Interviewer: How does a small protein grip a site where greasy side chains lie among charges and exposed backbone? Our target is the EfeO-type cupredoxin-like domain-containing protein from a Gemmatimonadota bacterium.

Its sequence is: MRPRYLTALAALTCVLAAGACERSDPELQPDDLLRDSLGLGDADRVHTVRISTEADRERAEPATVEIVPGDLVQFMTEDRRPHTVAFLMDSLPDAEAAFLRGGAQEGSPPLVDPESRFLVSFRDAPEGRYPFVVEGTGEAARGVVVVAPPQGRR

The starting minibinder, 68 residues long, is: MFTKKKIKRAFKRFKKRYGEDWKLLIRLVYVEEFGNWLYEVIKYREEGGKIVEAIIFYVPYDEEDRLQ

The predicted pose of the binder on its target:
């Protein structure tokens, strides 16, 4: 029985089958609080926009958030100052505005505690730009969520 | 899609891991500017009758879930 030559070729083909299209972004996995509070899991992709007041200005970090359809965005406060987050509904094209309105996702109530989180789901969202404003005790800050296909996914 | 059922199920696991002294409050909050409702999901723990830890999430609600 001399199977030596066959085993080397078979190992190479198995690697190709394992490369099926997976969204594997460890940095976007839900943190423990999201998992334990909302039941999110490894298949969920969560982008975080951190919100604070710095030098009498509101701050959204990052100000531009690039996501794919189906991703979640959490707006998370980092200080004890009050903040609101609202999408600029009057500036949106009709499809994007209808998407946010249909999901009741146009904006947050006042977020008044540190680490308060407002979550938005972009499941079935039209591709496009979703500008938002952060208001609080400082000058308002703007940001944008950009929904587009991922570049270089493989 | 966040539902009360899914949030309550997750909280049962949370208490088993982190302690039975945690409490869960889910309520609807109205956002007047937009005329919309969100779930306010609060996990909290008390010591001496005061809240010493709170974790607050605002998530979209499903209208069918509201009717339960």
């Amino acid at each position: 029985m001399r199977p030596r030559y066959l085993t080397a070729l078979a190992a190479l083909t198995c690697v190709l089958a394992a490369g099926a299209c997976e969204r594997s972004d460890p940095e976007l996995q839900p943190d423990d609080l999201l998992r334990d509070s909302l039941g999110l899991g490894d298949a969920d992709r969560v982008h975080t926009v951190r919100i604070s007041t710095e030098a009498d200005r509101e701050r959204a970090e990052p100000a531009t958030v690039e996501i794919v359809p189906g991703d979640l965005v959490q707006f998370m406060t980092e200080d004890r100052r009050p903040h609101t987050v609202a999408f600029l509904m009057d500036s949106l094209p009709d499809a994007e505005a209808a998407f946010l309105r249909g999901g009741a996702q146009e904006g947050s109530p006042p977020l008044v505690d540190p680490e308060s989180r407002f979550l938005v789901s972009f499941r079935d969202a039209p591709e496009g730009r979703y500008p938002f404003v952060v208001e609080g005790t400082g000058e308002a800050a703007r940001g944008v969520v950009v929904v587009a296909p991922p570049q270089g996914r493989r | 899609m966040f539902t009360k059922k899914k949030i309550k199920r997750a909280f049962k696991r949370f208490k088993k891991r982190y302690g039975e002294d945690w409490k869960l409050l889910i309520r609807l909050v109205y956002v007047e500017e937009f005329g919309n409702w969100l779930y306010e999901v609060i996990k909290y723990r008390e010591e001496g009758g005061k809240i010493v830890e709170a974790i607050i999430f605002y998530v979209p609600y499903d209208e069918e879930d509201r009717l339960q």

Designer: The binder's third strand pairs with the target's backbone at Arg117 and Leu119. Other binder residues meet the target's helix around Leu33 to Leu38 and its loop around Ala104 to Pro109. All structures and binding outcomes here come from computation, not measurement.

Interviewer: Is binding preserved in the binder variant Leu38Met+Tyr58Val?

Designer: No, it's predicted to fall, so the start remains the running best. Met38 still meets target Phe118, and Val58 keeps the backbone pairing but loses target Leu111. The shorter side chain may cover too little, though either change could be responsible.

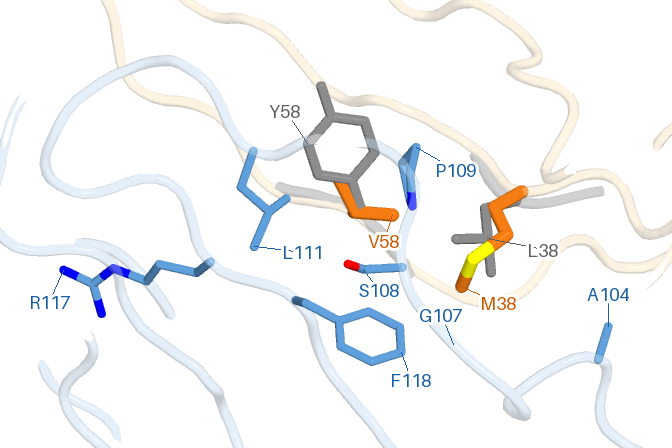
Leu38Met+Tyr58Val near target Pro109, Leu111 and Phe118, with old side chains gray, new ones orange and target residues blue. These views use one predicted model apiece and draw its polar contacts as dashes; a bond that most other predictions lack is treated as absent in the text.

Interviewer: Does Phe14Val+Phe34Leu+Tyr58Phe bind more tightly or more loosely than the running best?

Designer: Far more loosely, in the prediction, with no reliable placement on the target. The original rings touch target Asp36, the loop at Glu106 and Gly107, and the patch around Phe118, respectively. I can't separate their contributions.

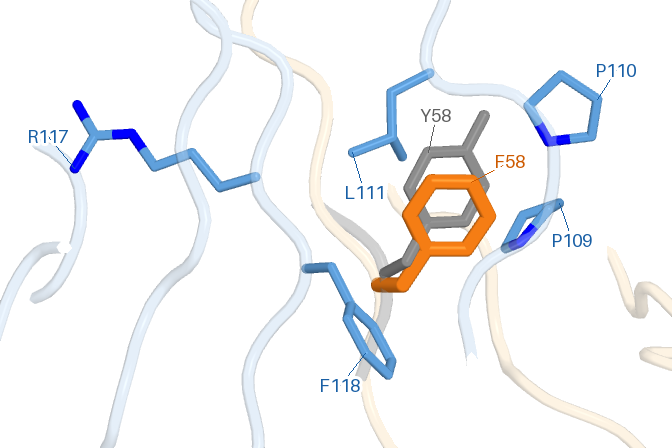
Tyr58Phe, overlaid on the earlier design's pose, near target Pro109, Leu111 and Phe118.

Interviewer: What happens to binding with Trp37Pro?

Designer: It likely goes up greatly, making this the running best. Tryptophan only grazes target Ala104, whereas proline rests against it. Binder Val31 gains target Gly107 and binder Phe34 gains target Met89, while binder Asn36 trades its hydrogen bond to target Glu106 for packing. Proline's compact ring and restricted backbone may settle this region against the target's loop.

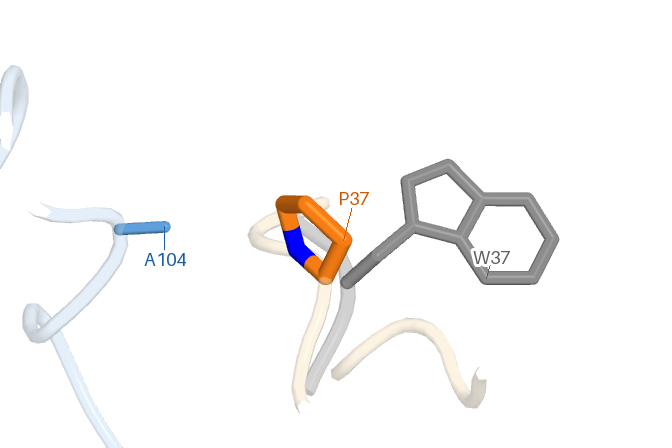
Trp37Pro beside target Ala104.

Interviewer: Is binding preserved with Val31Gln?

Designer: No, predicted binding drops sharply. Valine nestles against target Gly107, Ser108 and Pro109. Glutamine hydrogen-bonds to the Gly107 backbone but loses Ser108, and binder Phe34 loses target Ala86 and Met89. A longer, polar side chain seems to disturb the fit.

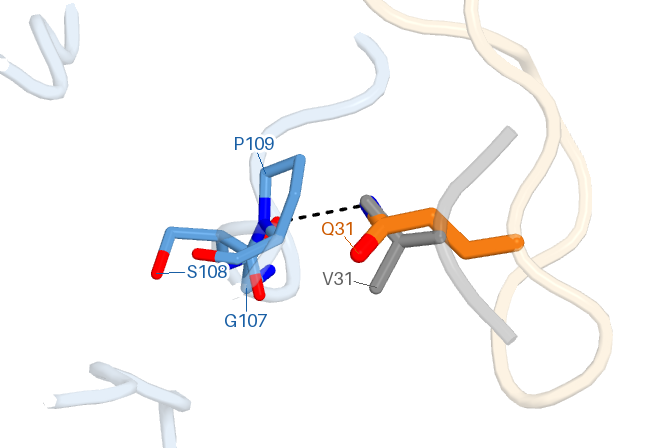
Val31Gln beside target Gly107, Ser108 and Pro109.

Interviewer: Is Phe2Tyr+Arg13Asn+Phe57Tyr tighter or looser?

Designer: Much looser by prediction, and its position is uncertain. Both phenylalanines lie against target leucines, where added hydroxyls may lack partners. Asparagine also can't replace Arg13's salt bridge to target Asp36. Any of these could matter.

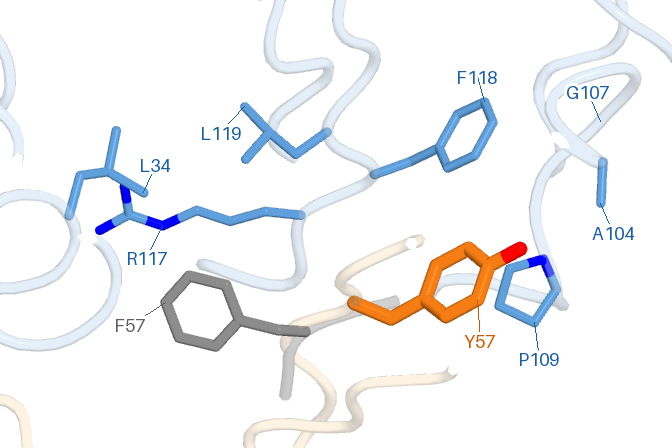
Phe57Tyr with target Leu34, Arg117 and Leu119.

Interviewer: What does Met1Ile do?

Designer: Binding likely stays put, and we keep methionine. It has no consistent target contact at this stage, and isoleucine merely brushes target Arg123. Binder Arg13's salt bridge to target Asp36 disappears at no evident cost.

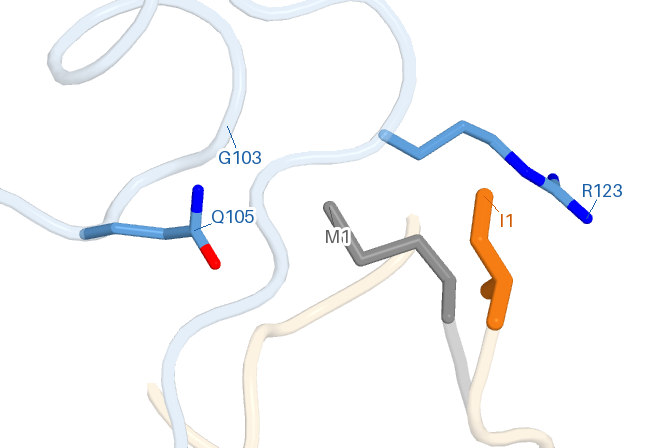
Met1Ile near target Gly103, Gln105 and Arg123.

Interviewer: Does binding survive Phe2Val+Arg17Phe+Phe57Gly?

Designer: No, it's predicted to fall steeply, with no trustworthy bound arrangement. Glycine removes the ring that lies against target Leu33, Leu34 and Leu38, and valine shrinks another leucine contact. Arg17's salt bridges to target Asp32 and Asp36 become impossible too, so the blame can't be assigned.

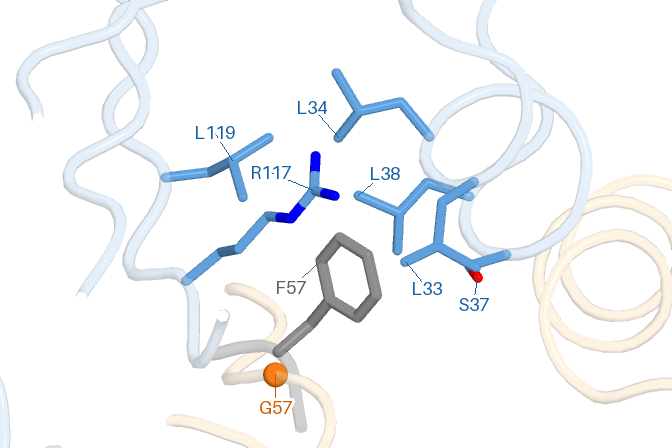
Phe57Gly, overlaid on the earlier design's pose, near target Leu33, Leu34 and Leu38.

Interviewer: Is the binder's Leu38Ile tighter or looser?

Designer: Far looser, as modelled. Isoleucine keeps target Phe118 and adds Pro109, but binder Val31 loses target Gly107 and Ser108, and binder Phe34 loses target Ala86. Branching closer to the backbone may displace those neighbours, even though the side chain is equally greasy.

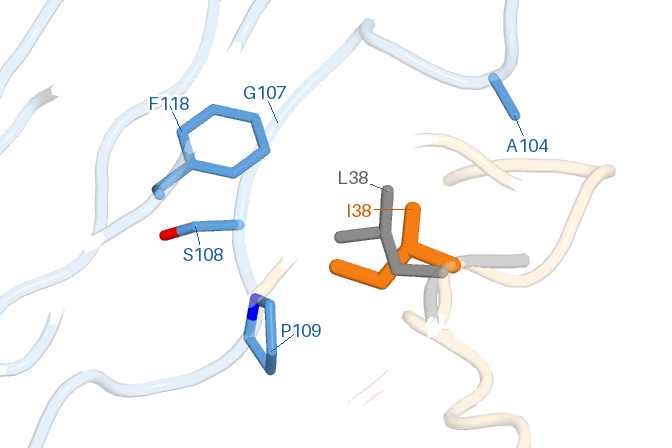
Binder Leu38Ile near target Gly107, Pro109 and Phe118.

Interviewer: What happens with Tyr18Phe+Ile55Leu?

Designer: Binding likely goes down a long way. Tyr18 rests on target Asp36, which phenylalanine only skims, while Leu55 keeps isoleucine's contact with target Leu33. The hydroxyl may suit that acidic neighbour, but these modest shifts don't fully explain the loss.

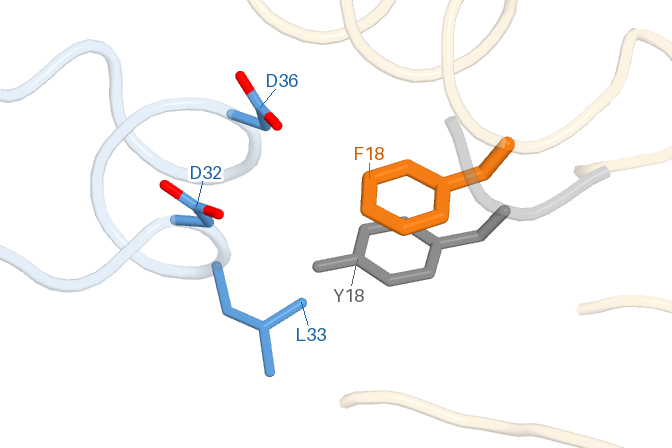
Tyr18Phe near target Asp32, Leu33 and Asp36.

Interviewer: Is binding preserved with Pro37Leu+Ile56Thr+Tyr61Phe?

Designer: No, the prediction is weaker. Leu37 has little contact with target Ala104, and Thr56 keeps the backbone pairing but stops packing on target Asp113. Phe61 adds only glancing contact with target Gly103 and Ala104, apparently too little to compensate.

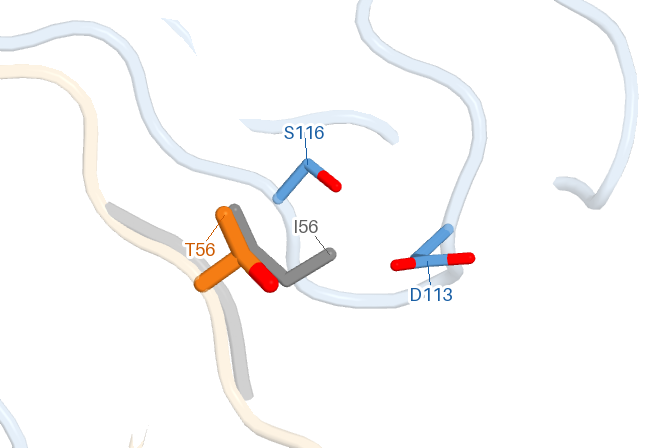
Ile56Thr near target Asp113 and Ser116.

Interviewer: Is Tyr18Arg+Pro37Tyr+Ile56Thr tighter or looser?

Designer: It's predicted to be much looser. Arg18 leaves target Asp36 despite their opposite charges, Tyr37 hardly reaches target Ala104, and Thr56 again loses target Asp113. Salt bridges from binder Arg13 to target Asp36 and binder Arg17 to target Asp32 also vanish. Added positive charge seems to need the right placement.

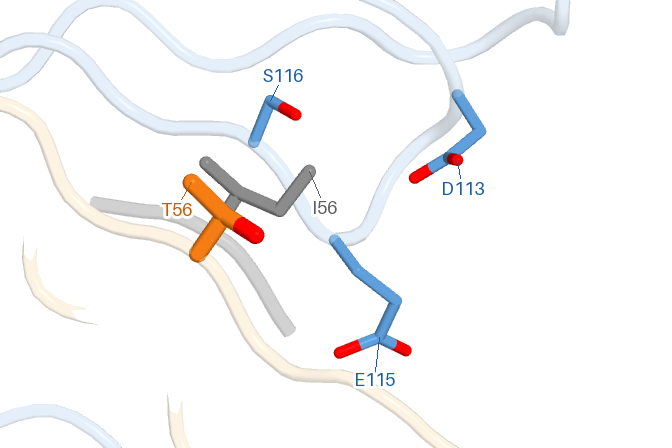
Ile56Thr with target Asp113, Glu115 and Ser116.

Interviewer: What becomes of binding with Phe2Met+Tyr58Met?

Designer: It likely falls heavily, and no dependable complex emerges. Phe2 covers target Leu38 and Leu40, while Tyr58 covers target Pro109, Leu111 and Phe118. Flexible methionine may be a poor substitute for a flat ring at either or both.

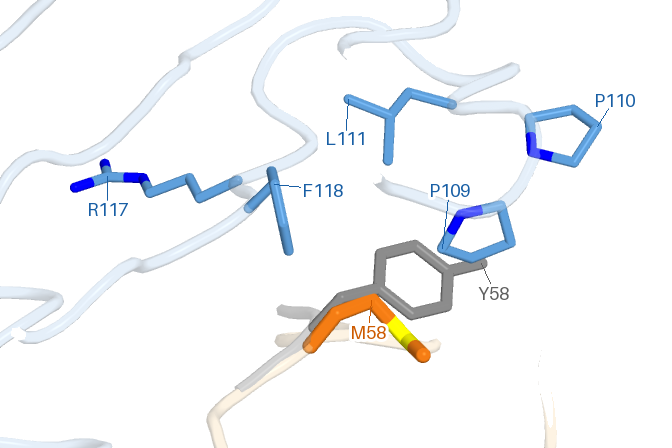
Tyr58Met near target Pro109, Leu111 and Phe118.

Interviewer: Is binding preserved with Asn36Arg+Phe57Trp?

Designer: No, the computed loss is large. Asn36 hydrogen-bonds to the target backbone at Ala104 and Gly107, whereas arginine bonds to the backbone of target Arg101 instead. Binder Val31 and Phe34 lose contacts too. Trp57 keeps phenylalanine's partners, so the visible disruption is around the loop, though tryptophan may contribute.

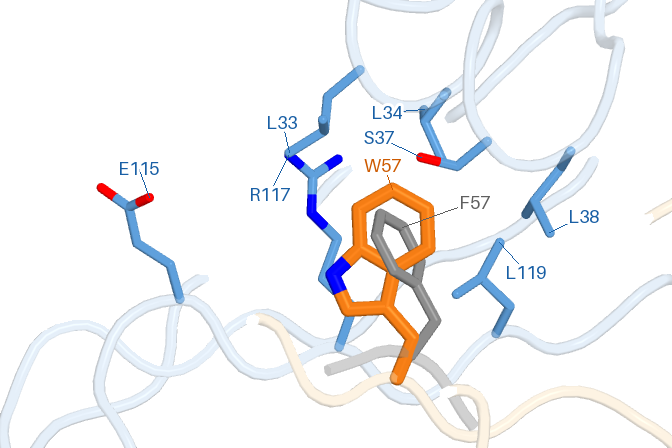
Phe57Trp among target Leu33, Leu34, Leu38 and Arg117.

Interviewer: Is Val31Thr+Asn36Lys+Ile56His tighter or looser?

Designer: Far looser, by prediction. Thr31 retains only target Pro109, and Lys36 exchanges asparagine's backbone bonds for a bond to target Gly102. His56 adds a hydrogen bond to target Asp113, which apparently can't offset the altered loop fit.

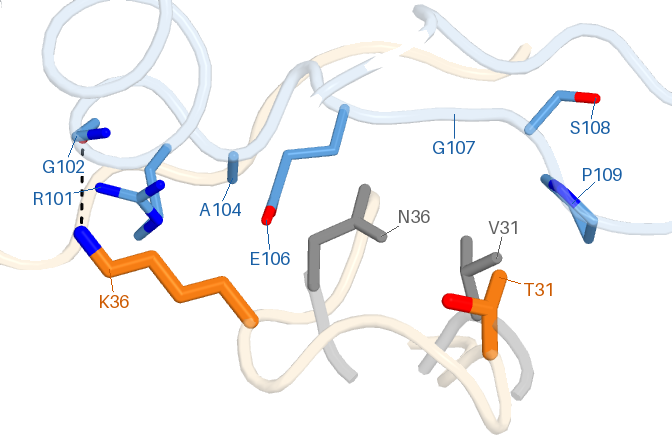
Val31Thr and Asn36Lys near target Gly102, Ala104, Gly107 and Pro109.

Interviewer: What happens with Arg17Lys+Ala54Lys?

Designer: Binding likely goes up, and both changes join the running best. Ala54 has no lasting target contact, but lysine forms a salt bridge with target Asp113. Lys17 keeps the bridge to target Asp36 and gives up Asp32, while binder Arg13 loses its bridge. The new charge pair plausibly explains the gain, but it isn't tested alone.

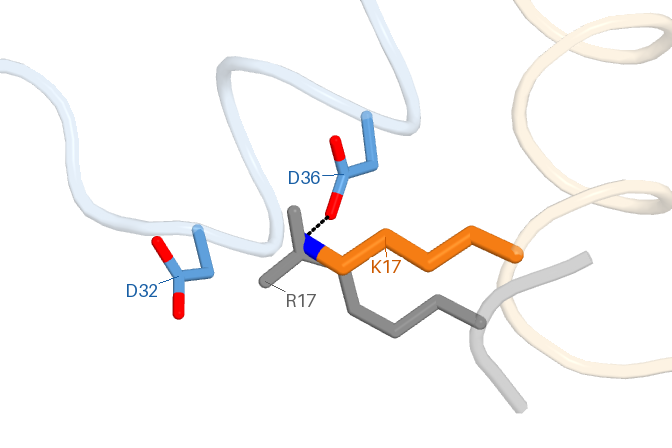
Arg17Lys near target Asp32 and Asp36.

Interviewer: Is binding preserved with Arg9Lys+Glu33Lys+Lys43His?

Designer: Preserved and predicted to improve, so this becomes the running best. Position 9 stays off the target, position 33 still just grazes target Ala86, and His43 packs on target Ser37 without lysine's hydrogen bond. Binder Phe2 and Ile7 pick up target Leu72 and Leu38, respectively. The changed residues' own contacts don't explain the gain.

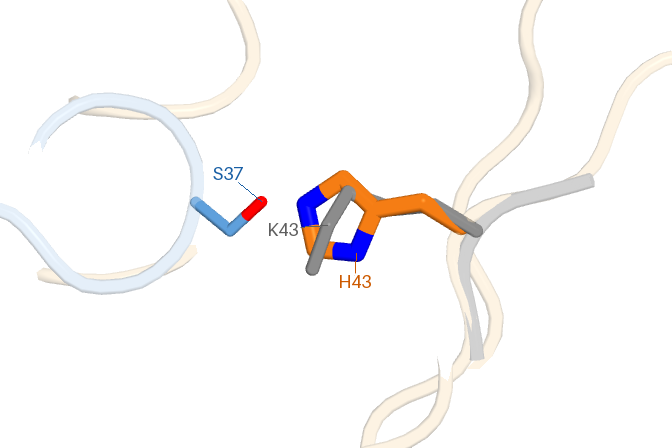
Lys43His beside target Ser37.

Interviewer: Is Val31Asp+Lys50Glu tighter or looser?

Designer: Looser in the prediction. Asp31 makes only faint contact with target Gly107 to Pro109, binder Asn36 loses its bond to target Gly107, and binder Pro37 leaves target Ala104. Position 50 stays clear of the target either way. That points to aspartate, consistent with the other polar replacements of Val31, without isolating it.

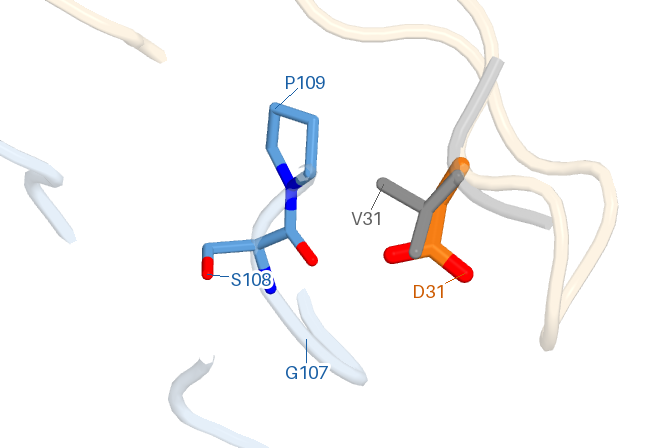
Val31Asp beside target Gly107, Ser108 and Pro109.

Interviewer: What does Phe57Trp do by itself?

Designer: Binding likely goes down, so phenylalanine stays. Tryptophan gains target Leu119 but loses Leu34 here, and binder His43 gains a hydrogen bond to target Ser37. The larger ring probably fits less well among the leucines.

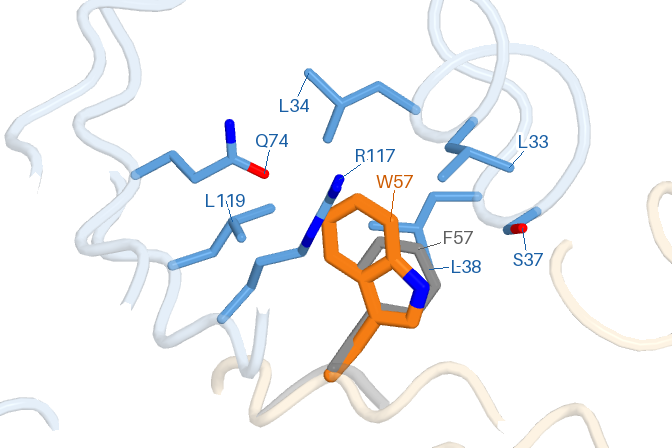
Phe57Trp near target Leu33, Leu34, Leu38 and Leu119.

Interviewer: Which design is best overall?

Designer: The one carrying Arg9Lys+Arg17Lys+Glu33Lys+Trp37Pro+Lys43His+Ala54Lys. It has a confidently modelled interface and is predicted to bind far better than the start.

Its sequence is: MFTKKKIKKAFKRFKKKYGEDWKLLIRLVYVEKFGNPLYEVIHYREEGGKIVEKIIFYVPYDEEDRLQ

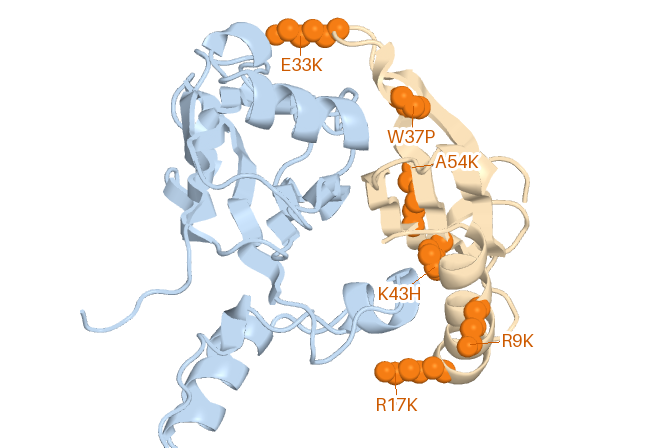
The final complex, with the target pale blue, the binder pale orange and side chains that differ from the start as orange spheres.

Interviewer: What does this target want from a binder?

Designer: The predictions favor a strand paired with target Arg117 and Leu119, flanked by well-fitted hydrophobic side chains. On the binder, that means Phe57 and Phe2 against the target's leucines, with Tyr58 and Leu38 on target Phe118. At the target's loop, they favor compact Pro37, nonpolar Val31, aromatic Phe34 and a short backbone-bonding Asn36. Binder Tyr18 and Lys17 suit target Asp36, and binder Lys54 suits target Asp113. Only the preferences at binder positions 31, 37, 38 and 57 rest on single changes, so the others are less certain.

The predictions argue against polar side chains at 31, isoleucine at 38 and tryptophan at 37 or 57. More tentatively, they disfavor long basic residues at 36 and shrinking the interface's aromatic residues. Above all, they discourage gaining a contact at the expense of the neighbours' fit.